# Reshaping a nanobody against a cyanobacterial protein

The starting design was a 119-residue nanobody, modelled against a largely helical surface of a CHP02436-containing protein from Cyanobacteriota.

Target sequence: MNQQQHITDRTFNFAVRIVNLCKILDEKPGVGRVLYKQLIRSGTSIGANVEESQSAQSKADFVSKLQIALKEAKETKYWLRILVTTSIVEEHKLLPLITENEEIIKVLAAIVVKTKQNQSS

Starting nanobody: EVQLVESGGGLVQAGGSLRLFCAASGFTVSSNYMAWLRQAPGKRREWVALILPYGSTKYAKSVKDRFTISRDNAKNTVSLQMNSLKPEDTAIYFCAKYDGVYDFDDYSWGQGTQVTVSS

Predicted structure:
Amino acid sequence: MNQQQHITDRTFNFAVRIVNLCKILDEKPGVGRVLYKQLIRSGTSIGANVEESQSAQSKADFVSKLQIALKEAKETKYWLRILVTTSIVEEHKLLPLITENEEIIKVLAAIVVKTKQNQSS
Amino acid sequence: EVQLVESGGGLVQAGGSLRLFCAASGFTVSSNYMAWLRQAPGKRREWVALILPYGSTKYAKSVKDRFTISRDNAKNTVSLQMNSLKPEDTAIYFCAKYDGVYDFDDYSWGQGTQVTVSS
């Protein structure tokens, strides 16, 4: 399985986990019900942009889509950190998801850097 | 049926080493987020180490560079190598499985294994 299929599947599975977390947040009254709307948008947009990058017609278009995915991944981490810091969700329950979010950020950043190196100079 | 059985705990002097084992059945460790957590008397359960399906690891600040999480996919086991042990590492250690693909709150762990570090 090539590197692009790996990140595509990985970000899809992450989006599924985000949706499942948001279903739990939606069930409880309080600020978590409001915050999940931002979290679900950003968390599912990561994989959506990775999928769009598979149809890119230039290196510049590919980088643009992955940079959007990277931005969405960083925003998603921000919302997850808020949920933990405010004790809406216990840290140990979110740790796997936050760790996967960090790994996705690293992978996306690495792909962008490598692709830009081929563009510059 | 999901089962996690921890072993390898015991009494050890400060500065010593200990290796914990977690035998898993009913699921594949390589397809799941696997973790070690610990709970000291009168304290909340805290995470210690995590290994992701893709092989990346993460450690709590208090154990970084002293503990190593690993897995043996052929034996379906997870291990925690603990070096340079300190009295504050004294706790019951739990192996945990997190399956966040289909159920975010699906978190399973065993009965734990006691680690006691004497000064």

All structures and outcomes here were computational predictions, untested by experiment. Numbering is sequential along each chain and follows no antibody scheme.

The binder's Phe104, in CDR3, lay in a mostly hydrophobic patch around target Leu21, Ile24 and Leu94. In CDR1, Tyr33 rested on target Pro96 and hydrogen-bonded to Arg17 and Glu100. CDR2 ran past target Leu95, Thr99 and Glu103, while framework Trp47 also leaned on Leu95.

In each round, a script made replacements in the parent sequence, the best design up to that point.

## Round 1: Leu52 to Gly

Leu52, in CDR2, rested against target Thr99 and Glu103. Compared with the start, predicted binding was stronger, and Gly52 entered the parent sequence.

Glycine made no lasting contact, the binder shifted, and its Ser56 lost a hydrogen bond to target Glu103. The contacts did not explain the gain, though a bulky, greasy leucine may have suited this polar spot poorly.

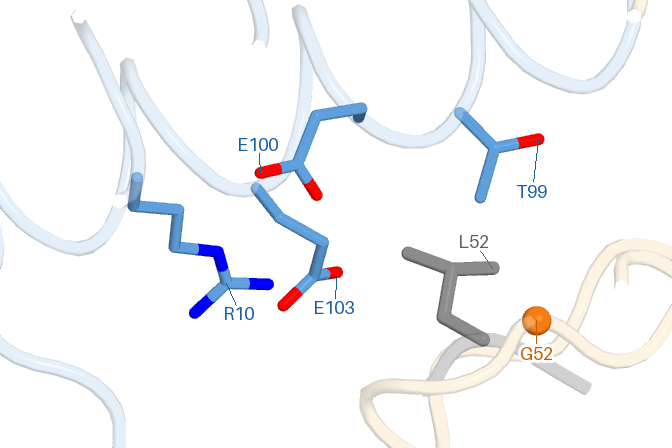
Leu52 to Gly near target Thr99, Glu100 and Glu103, with the old side chain gray, the new residue orange and the target's residues blue. The close-ups each come from a single predicted structure, whose polar contacts are dashed; a bond that most other predictions lack is treated as absent in the text.

## Round 2: Ser56 to Thr, Phe104 to Ile

Ser56 touched target Glu103, and Phe104 covered target Asn20, Leu21, Ile24 and Lys93. The variant's predicted engagement remained steady, and the parent sequence stayed.

Thr56 reached target Thr99 and hydrogen-bonded to Glu103, while Ile104 met target Leu21, Ile24 and Leu94. That patch apparently did not require an aromatic ring.

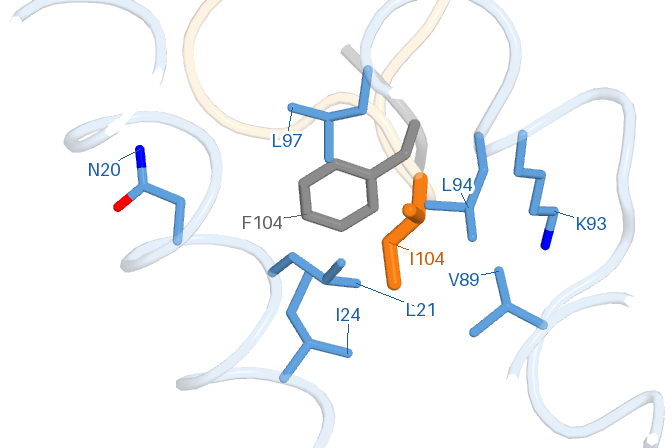
Phe104 to Ile beside target Leu21, Ile24 and Leu94.

## Round 3: Lys58 to Asn

Lys58, in CDR2, lay along target Leu95 and formed a salt bridge with Glu102. With asparagine there, the nanobody was predicted to bind as before, so the parent sequence stood.

Asn58 hydrogen-bonded to target Thr99, perhaps trading one polar contact for another of similar worth.

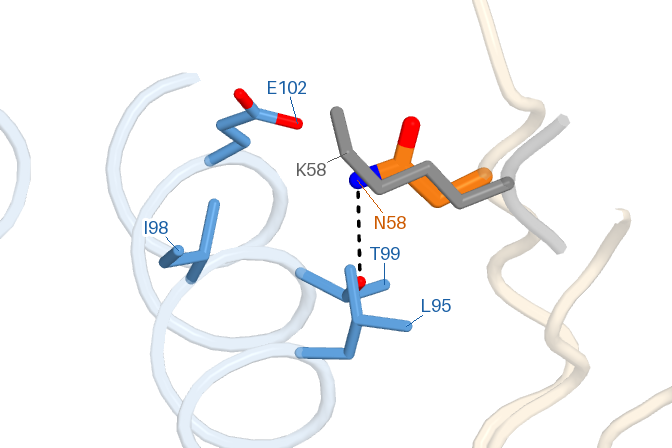
Lys58 to Asn near target Leu95, Thr99 and Glu102.

## Round 4: Tyr102 to Trp, Tyr107 to Phe

In CDR3, Tyr102 touched target Asn20 and Ile24, and Tyr107 hydrogen-bonded to target His92. Against the parent sequence, modelled binding was equivalent, and neither replacement was kept.

Trp102 lay against target Arg17 and Asn20, while Phe107, lacking the hydroxyl, let go of target His92. That bond was either minor or compensated for.

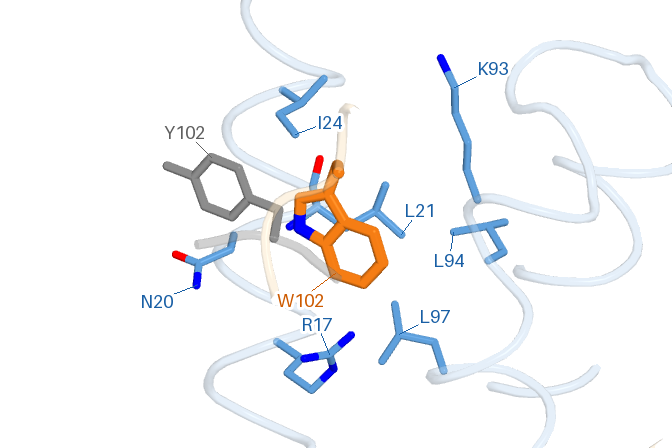
Tyr102 to Trp near target Arg17, Asn20 and Ile24.

## Round 5: Ser56 to Thr

Ser56, the CDR2 residue touching target Glu103, was now replaced alone. Expected engagement held steady, and serine stayed.

Threonine again touched target Thr99 and hydrogen-bonded to Glu103. Such a bond may do little more than repay the cost of displacing water.

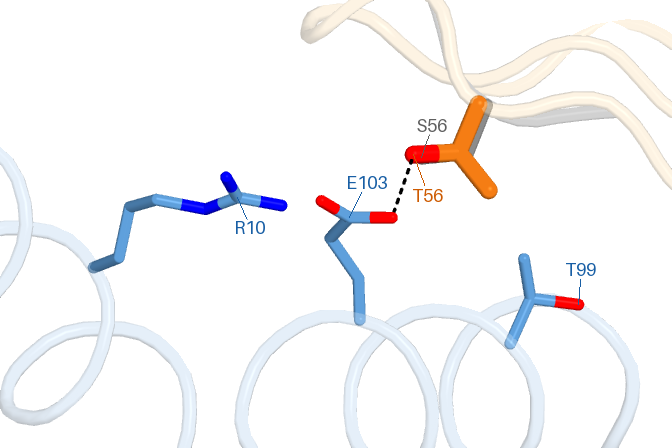
Ser56 to Thr beside target Arg10, Thr99 and Glu103.

## Round 6: Asp103 to Glu, Phe104 to His

In CDR3, Asp103 formed a salt bridge with target Arg17, and Phe104 covered the target's Leu21 patch. The variant was predicted to bind as before and was set aside.

The binder moved, leaving its Glu103 grazing target Ile24 and Glu27, and His104 without a stable partner. New contacts from binder Tyr98 and Asp106 to target Lys93 may have offset the losses.

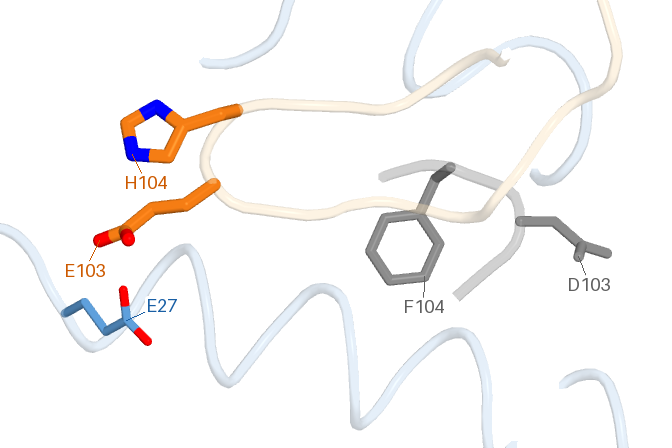
Phe104 to His and Asp103 to Glu with target Glu27, the old binder overlaid on the new pose.

## Round 7: Ser30 to Val, Tyr33 to Leu

In CDR1, Ser30 brushed target Met1, and Tyr33 pressed on target Arg17 and Pro96. Relative to the parent sequence, predicted binding was weaker, and the pair was dropped.

Val30 found no steady partner, and Leu33 touched target Pro96 and Thr99 but not Arg17. The binder shifted, losing hydrogen bonds to target Glu91 and His92. Removing the ring was a plausible cause, though not an isolated one.

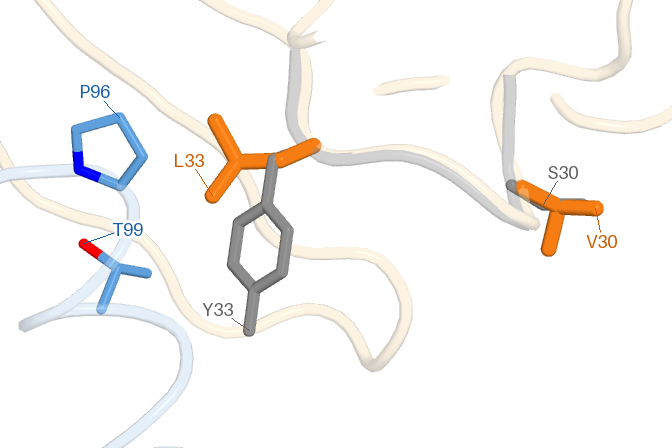
Tyr33 to Leu and Ser30 to Val with target Pro96 and Thr99, the old binder overlaid on the new pose.

## Round 8: Tyr33 to Val, Phe104 to Met

Tyr33 spanned target Arg17 and Pro96, while Phe104 sat against target Leu21 and Ile24. The variant's predicted engagement faded sharply, and it was discarded.

The binder could not be placed reliably. Since position 104 had tolerated other residues, suspicion fell on the short valine, although both changes may have contributed.

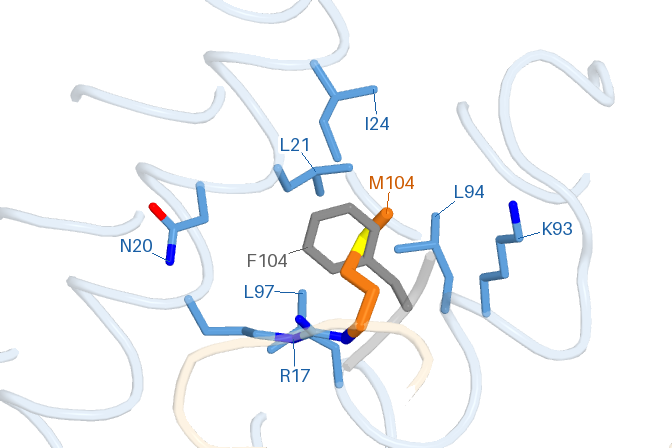
Phe104 to Met near target Asn20, Leu21 and Ile24.

## Round 9: Ser30 to Ile

Ser30 only skimmed target Met1. Carrying isoleucine, the nanobody was expected to bind as before, and the parent sequence was unchanged.

Ile30 just reached target Gln3, suggesting a position too peripheral to matter much.

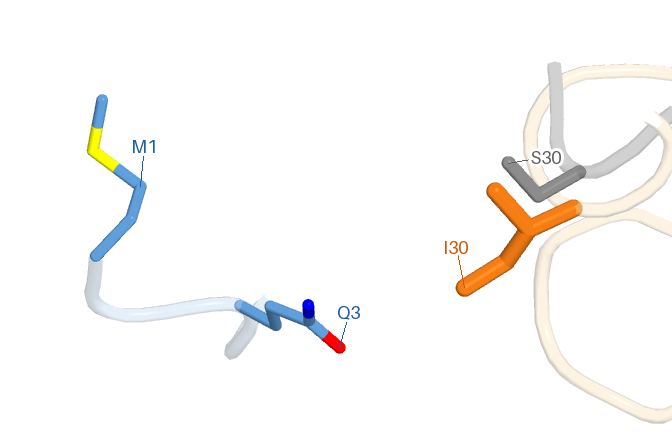
Ser30 to Ile near target Met1 and Gln3.

## Round 10: Tyr102 to Leu, Tyr107 to Phe

Tyr102 lay on target Asn20 and Ile24, and Tyr107 hydrogen-bonded to target His92. Computed binding was equivalent to that of the parent sequence, which stayed.

Leu102 made no lasting contact, and Phe107 touched target His92 without the hydrogen bond. Neither tyrosine seemed essential here.

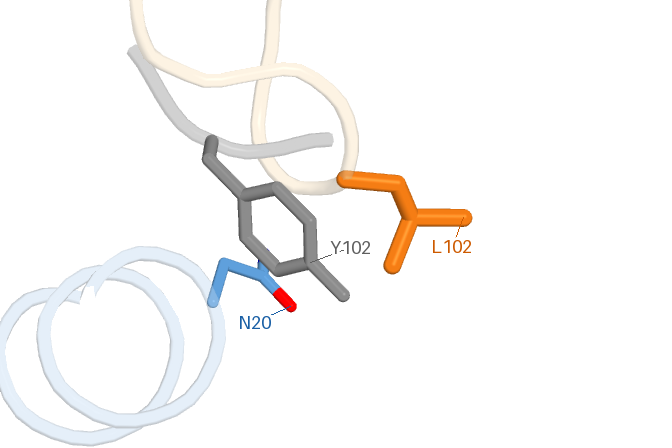
Tyr102 to Leu near target Asn20, the old binder overlaid on the new pose.

## Round 11: Tyr98 to Arg, Asp103 to Lys

In CDR3, Tyr98 rested on target His92 and Pro96 and hydrogen-bonded to the His92 backbone, while Asp103 paired with target Arg17. Modelled engagement fell steeply, and both replacements were rejected.

No dependable arrangement emerged. Added positive charge near target Arg17 and Lys93 may have been repelled, and losing the tyrosine ring could have compounded that.

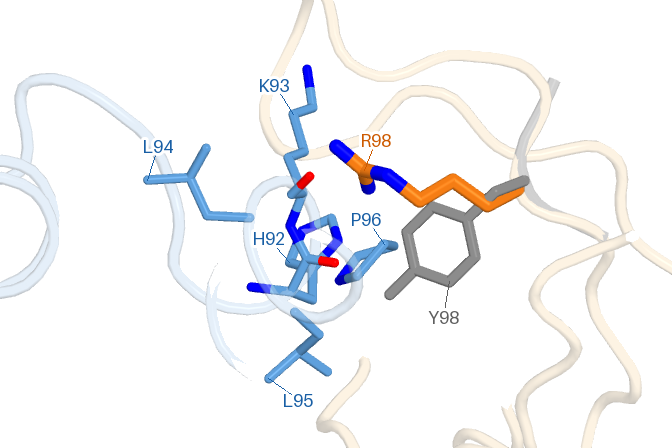
Tyr98 to Arg near target His92, Lys93 and Pro96, the variant overlaid on the earlier pose.

## Round 12: Lys58 to Asn, Gly100 to Asp

Lys58 contacted target Leu95 and Glu102, whereas Gly100, in CDR3, had no steady partner. The nanobody was now predicted to bind more readily, and both replacements joined the parent sequence.

Asn58 again hydrogen-bonded to target Thr99. Asp100 formed a salt bridge with target Arg17, and its backbone hydrogen-bonded to target Asn20. Because Asn58 alone had been neutral, the new acid probably supplied the gain, alone or in concert with it.

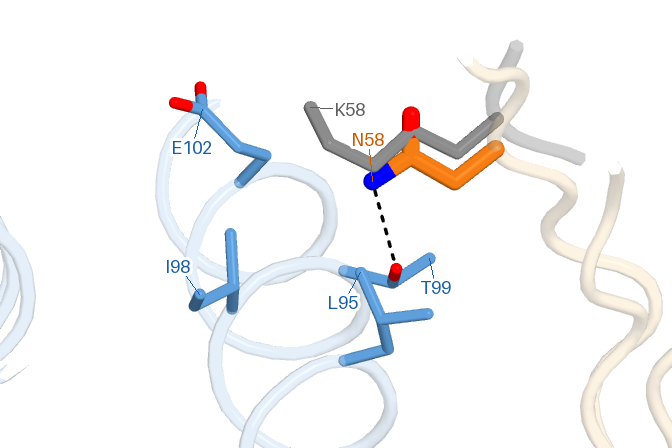
Lys58 to Asn beside target Leu95, Thr99 and Glu102.

## Round 13: Pro53 to Leu, Asn58 to Gly

In CDR2, Pro53 made no stable contact, and Asn58 hydrogen-bonded to target Thr99. Against the parent sequence, predicted binding was far weaker, and the variant was dropped.

There was no trustworthy pose to inspect. Removing a rigid proline while adding a flexible glycine may have loosened CDR2, besides costing the asparagine's bond.

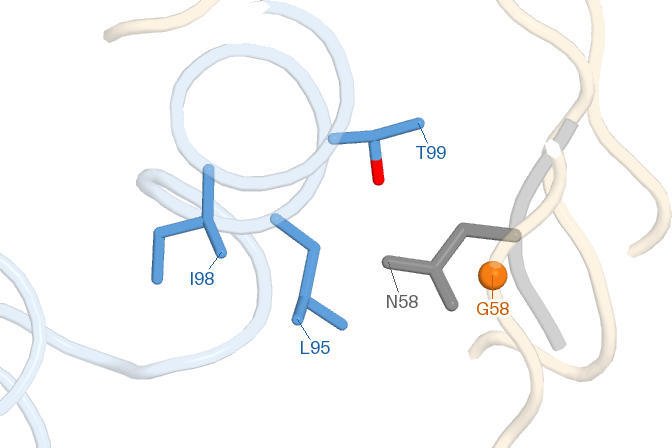
Asn58 to Gly near target Leu95, Ile98 and Thr99.

## Round 14: Tyr98 to Val, Tyr102 to Trp

Tyr98 contacted target His92, Lys93 and Pro96. Tyr102 by now hydrogen-bonded to target Arg17 and touched Leu21 and Leu97. Expected engagement faded, so both tyrosines stayed.

Neither new residue held onto the target, and the binder shifted, pulling its Tyr33 off target Arg17 and Pro96. Trp102 had been tolerated in an earlier parent sequence, which tentatively implicated Val98.

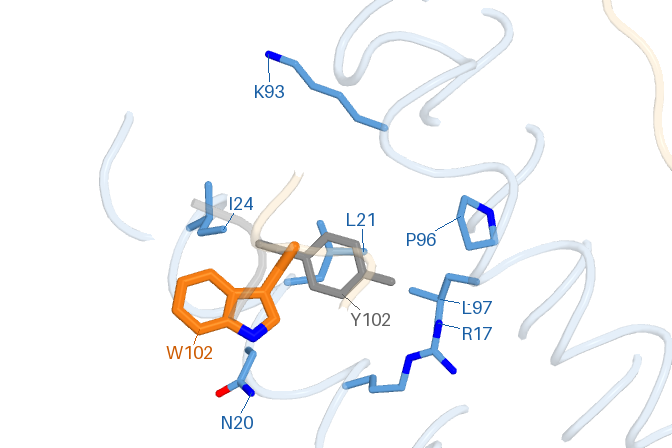
Tyr102 to Trp near target Arg17, Leu21 and Leu97.

## Round 15: Tyr33 to His

Tyr33 lay across target Arg17 and Pro96. With this single replacement, the nanobody was predicted to bind less readily, and tyrosine was retained.

His33 kept target Pro96 but lost Arg17. The smaller, more polar ring probably could not cover both.

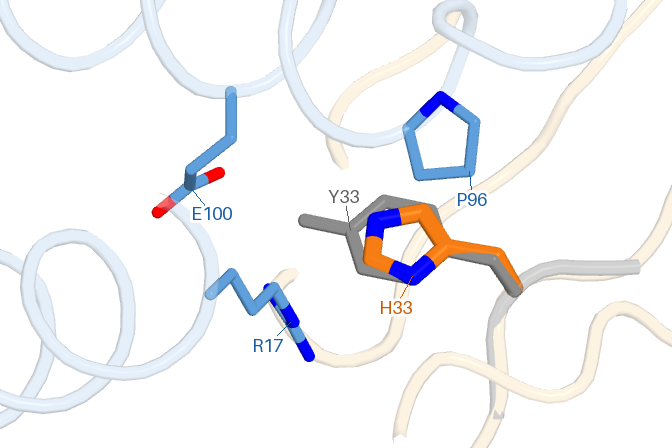
Tyr33 to His beside target Arg17, Pro96 and Glu100.

## Round 16: Tyr54 to Ala, Asp99 to Arg

Tyr54, in CDR2, touched target Arg10 and Glu100 and hydrogen-bonded to Asn13. Asp99, in CDR3, grazed target Arg17. Modelled binding was weaker than for the parent sequence, which stood.

Ala54 scarcely reached target Arg10, and Arg99 found no stable partner. Target Arg17 lost its contact with binder Tyr33 and its salt bridge with binder Asp100. Lost ring packing, the charge reversal or both could have been responsible.

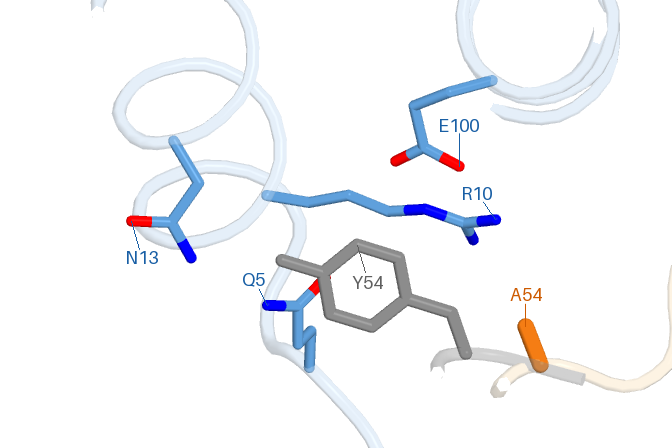
Tyr54 to Ala near target Arg10, Asn13 and Glu100.

## Round 17: Gly52 to Asn, Val101 to Tyr

Gly52 had no lasting contact, and Val101, in CDR3, brushed target Asn20 and Ile24. Predicted engagement intensified, and both replacements were carried forward.

Tyr101 spread over target Asn13, Val16 and Arg17, its backbone hydrogen-bonding to Asn20. Asn52 only skimmed the target, while binder Tyr33, Ser56 and Tyr98 gained hydrogen bonds and Tyr54 lost one. The ring's broader coverage of the helix offered a likely explanation, but neither replacement was tested alone.

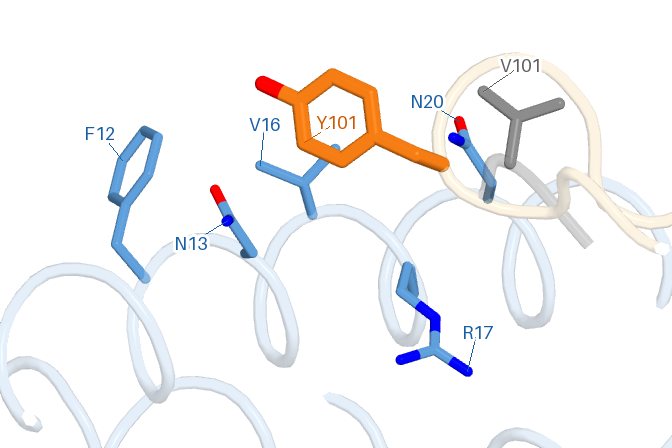
Val101 to Tyr near target Asn13, Val16, Arg17 and Asn20, the old binder overlaid on the new pose.

## Round 18: Tyr33 to Phe, Phe104 to Arg

Tyr33 hydrogen-bonded to target Arg17 and Glu100, and Phe104 filled the target's hydrophobic patch. The variant was predicted to bind as before and was not adopted.

In a shifted pose, Phe33 covered target Arg17, Pro96 and Glu100, suggesting that the ring mattered more than its hydroxyl. Arg104 made no steady contact, but binder Tyr102 reached target Leu21, perhaps compensating.

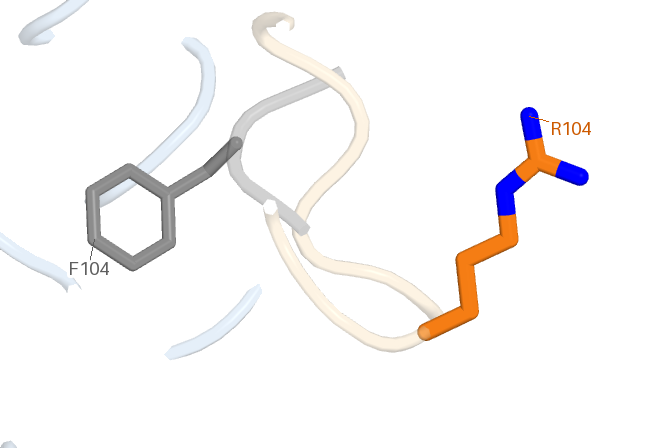
Phe104 to Arg, the old binder overlaid on the new pose, with no target residue close enough to draw.

## What this target wants from a binder

The best design came from round 17, carrying Asn52, Asn58, Asp100 and Tyr101. Its predicted binding was far better than the start's, with moderate confidence in the modelled interface.

Final nanobody: EVQLVESGGGLVQAGGSLRLFCAASGFTVSSNYMAWLRQAPGKRREWVALINPYGSTNYAKSVKDRFTISRDNAKNTVSLQMNSLKPEDTAIYFCAKYDDYYDFDDYSWGQGTQVTVSS

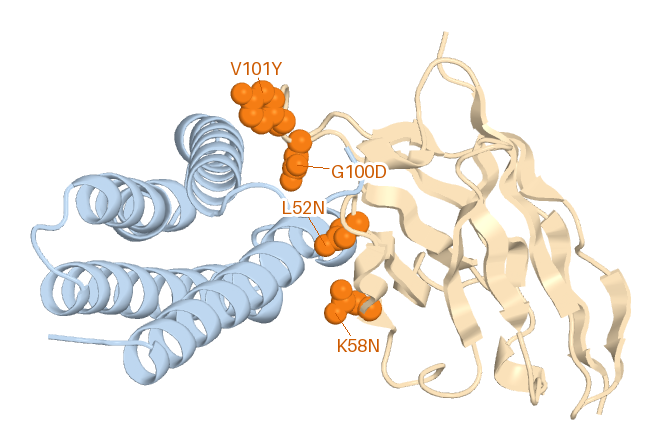
The final complex, with the target pale blue, the binder pale orange and side chains that differ from the start as orange spheres.

The predictions favored surrounding target Arg17 with a six-membered aromatic ring at binder position 33, an acid at 100 and, probably, a tyrosine at 101. They also favored keeping binder Tyr98 against target His92 and Pro96, and glycine or asparagine over leucine at 52. Binder Phe104 made broad hydrophobic contact yet was often replaceable, and positions 30, 56, 102 and 107 showed some latitude.

The predictions disfavored a smaller side chain at binder position 33. On the less certain evidence of paired replacements, they also argued against positive charge at 98, 99 or 103, stripping the rings from 54 or 98, and losing Pro53 while placing glycine at 58.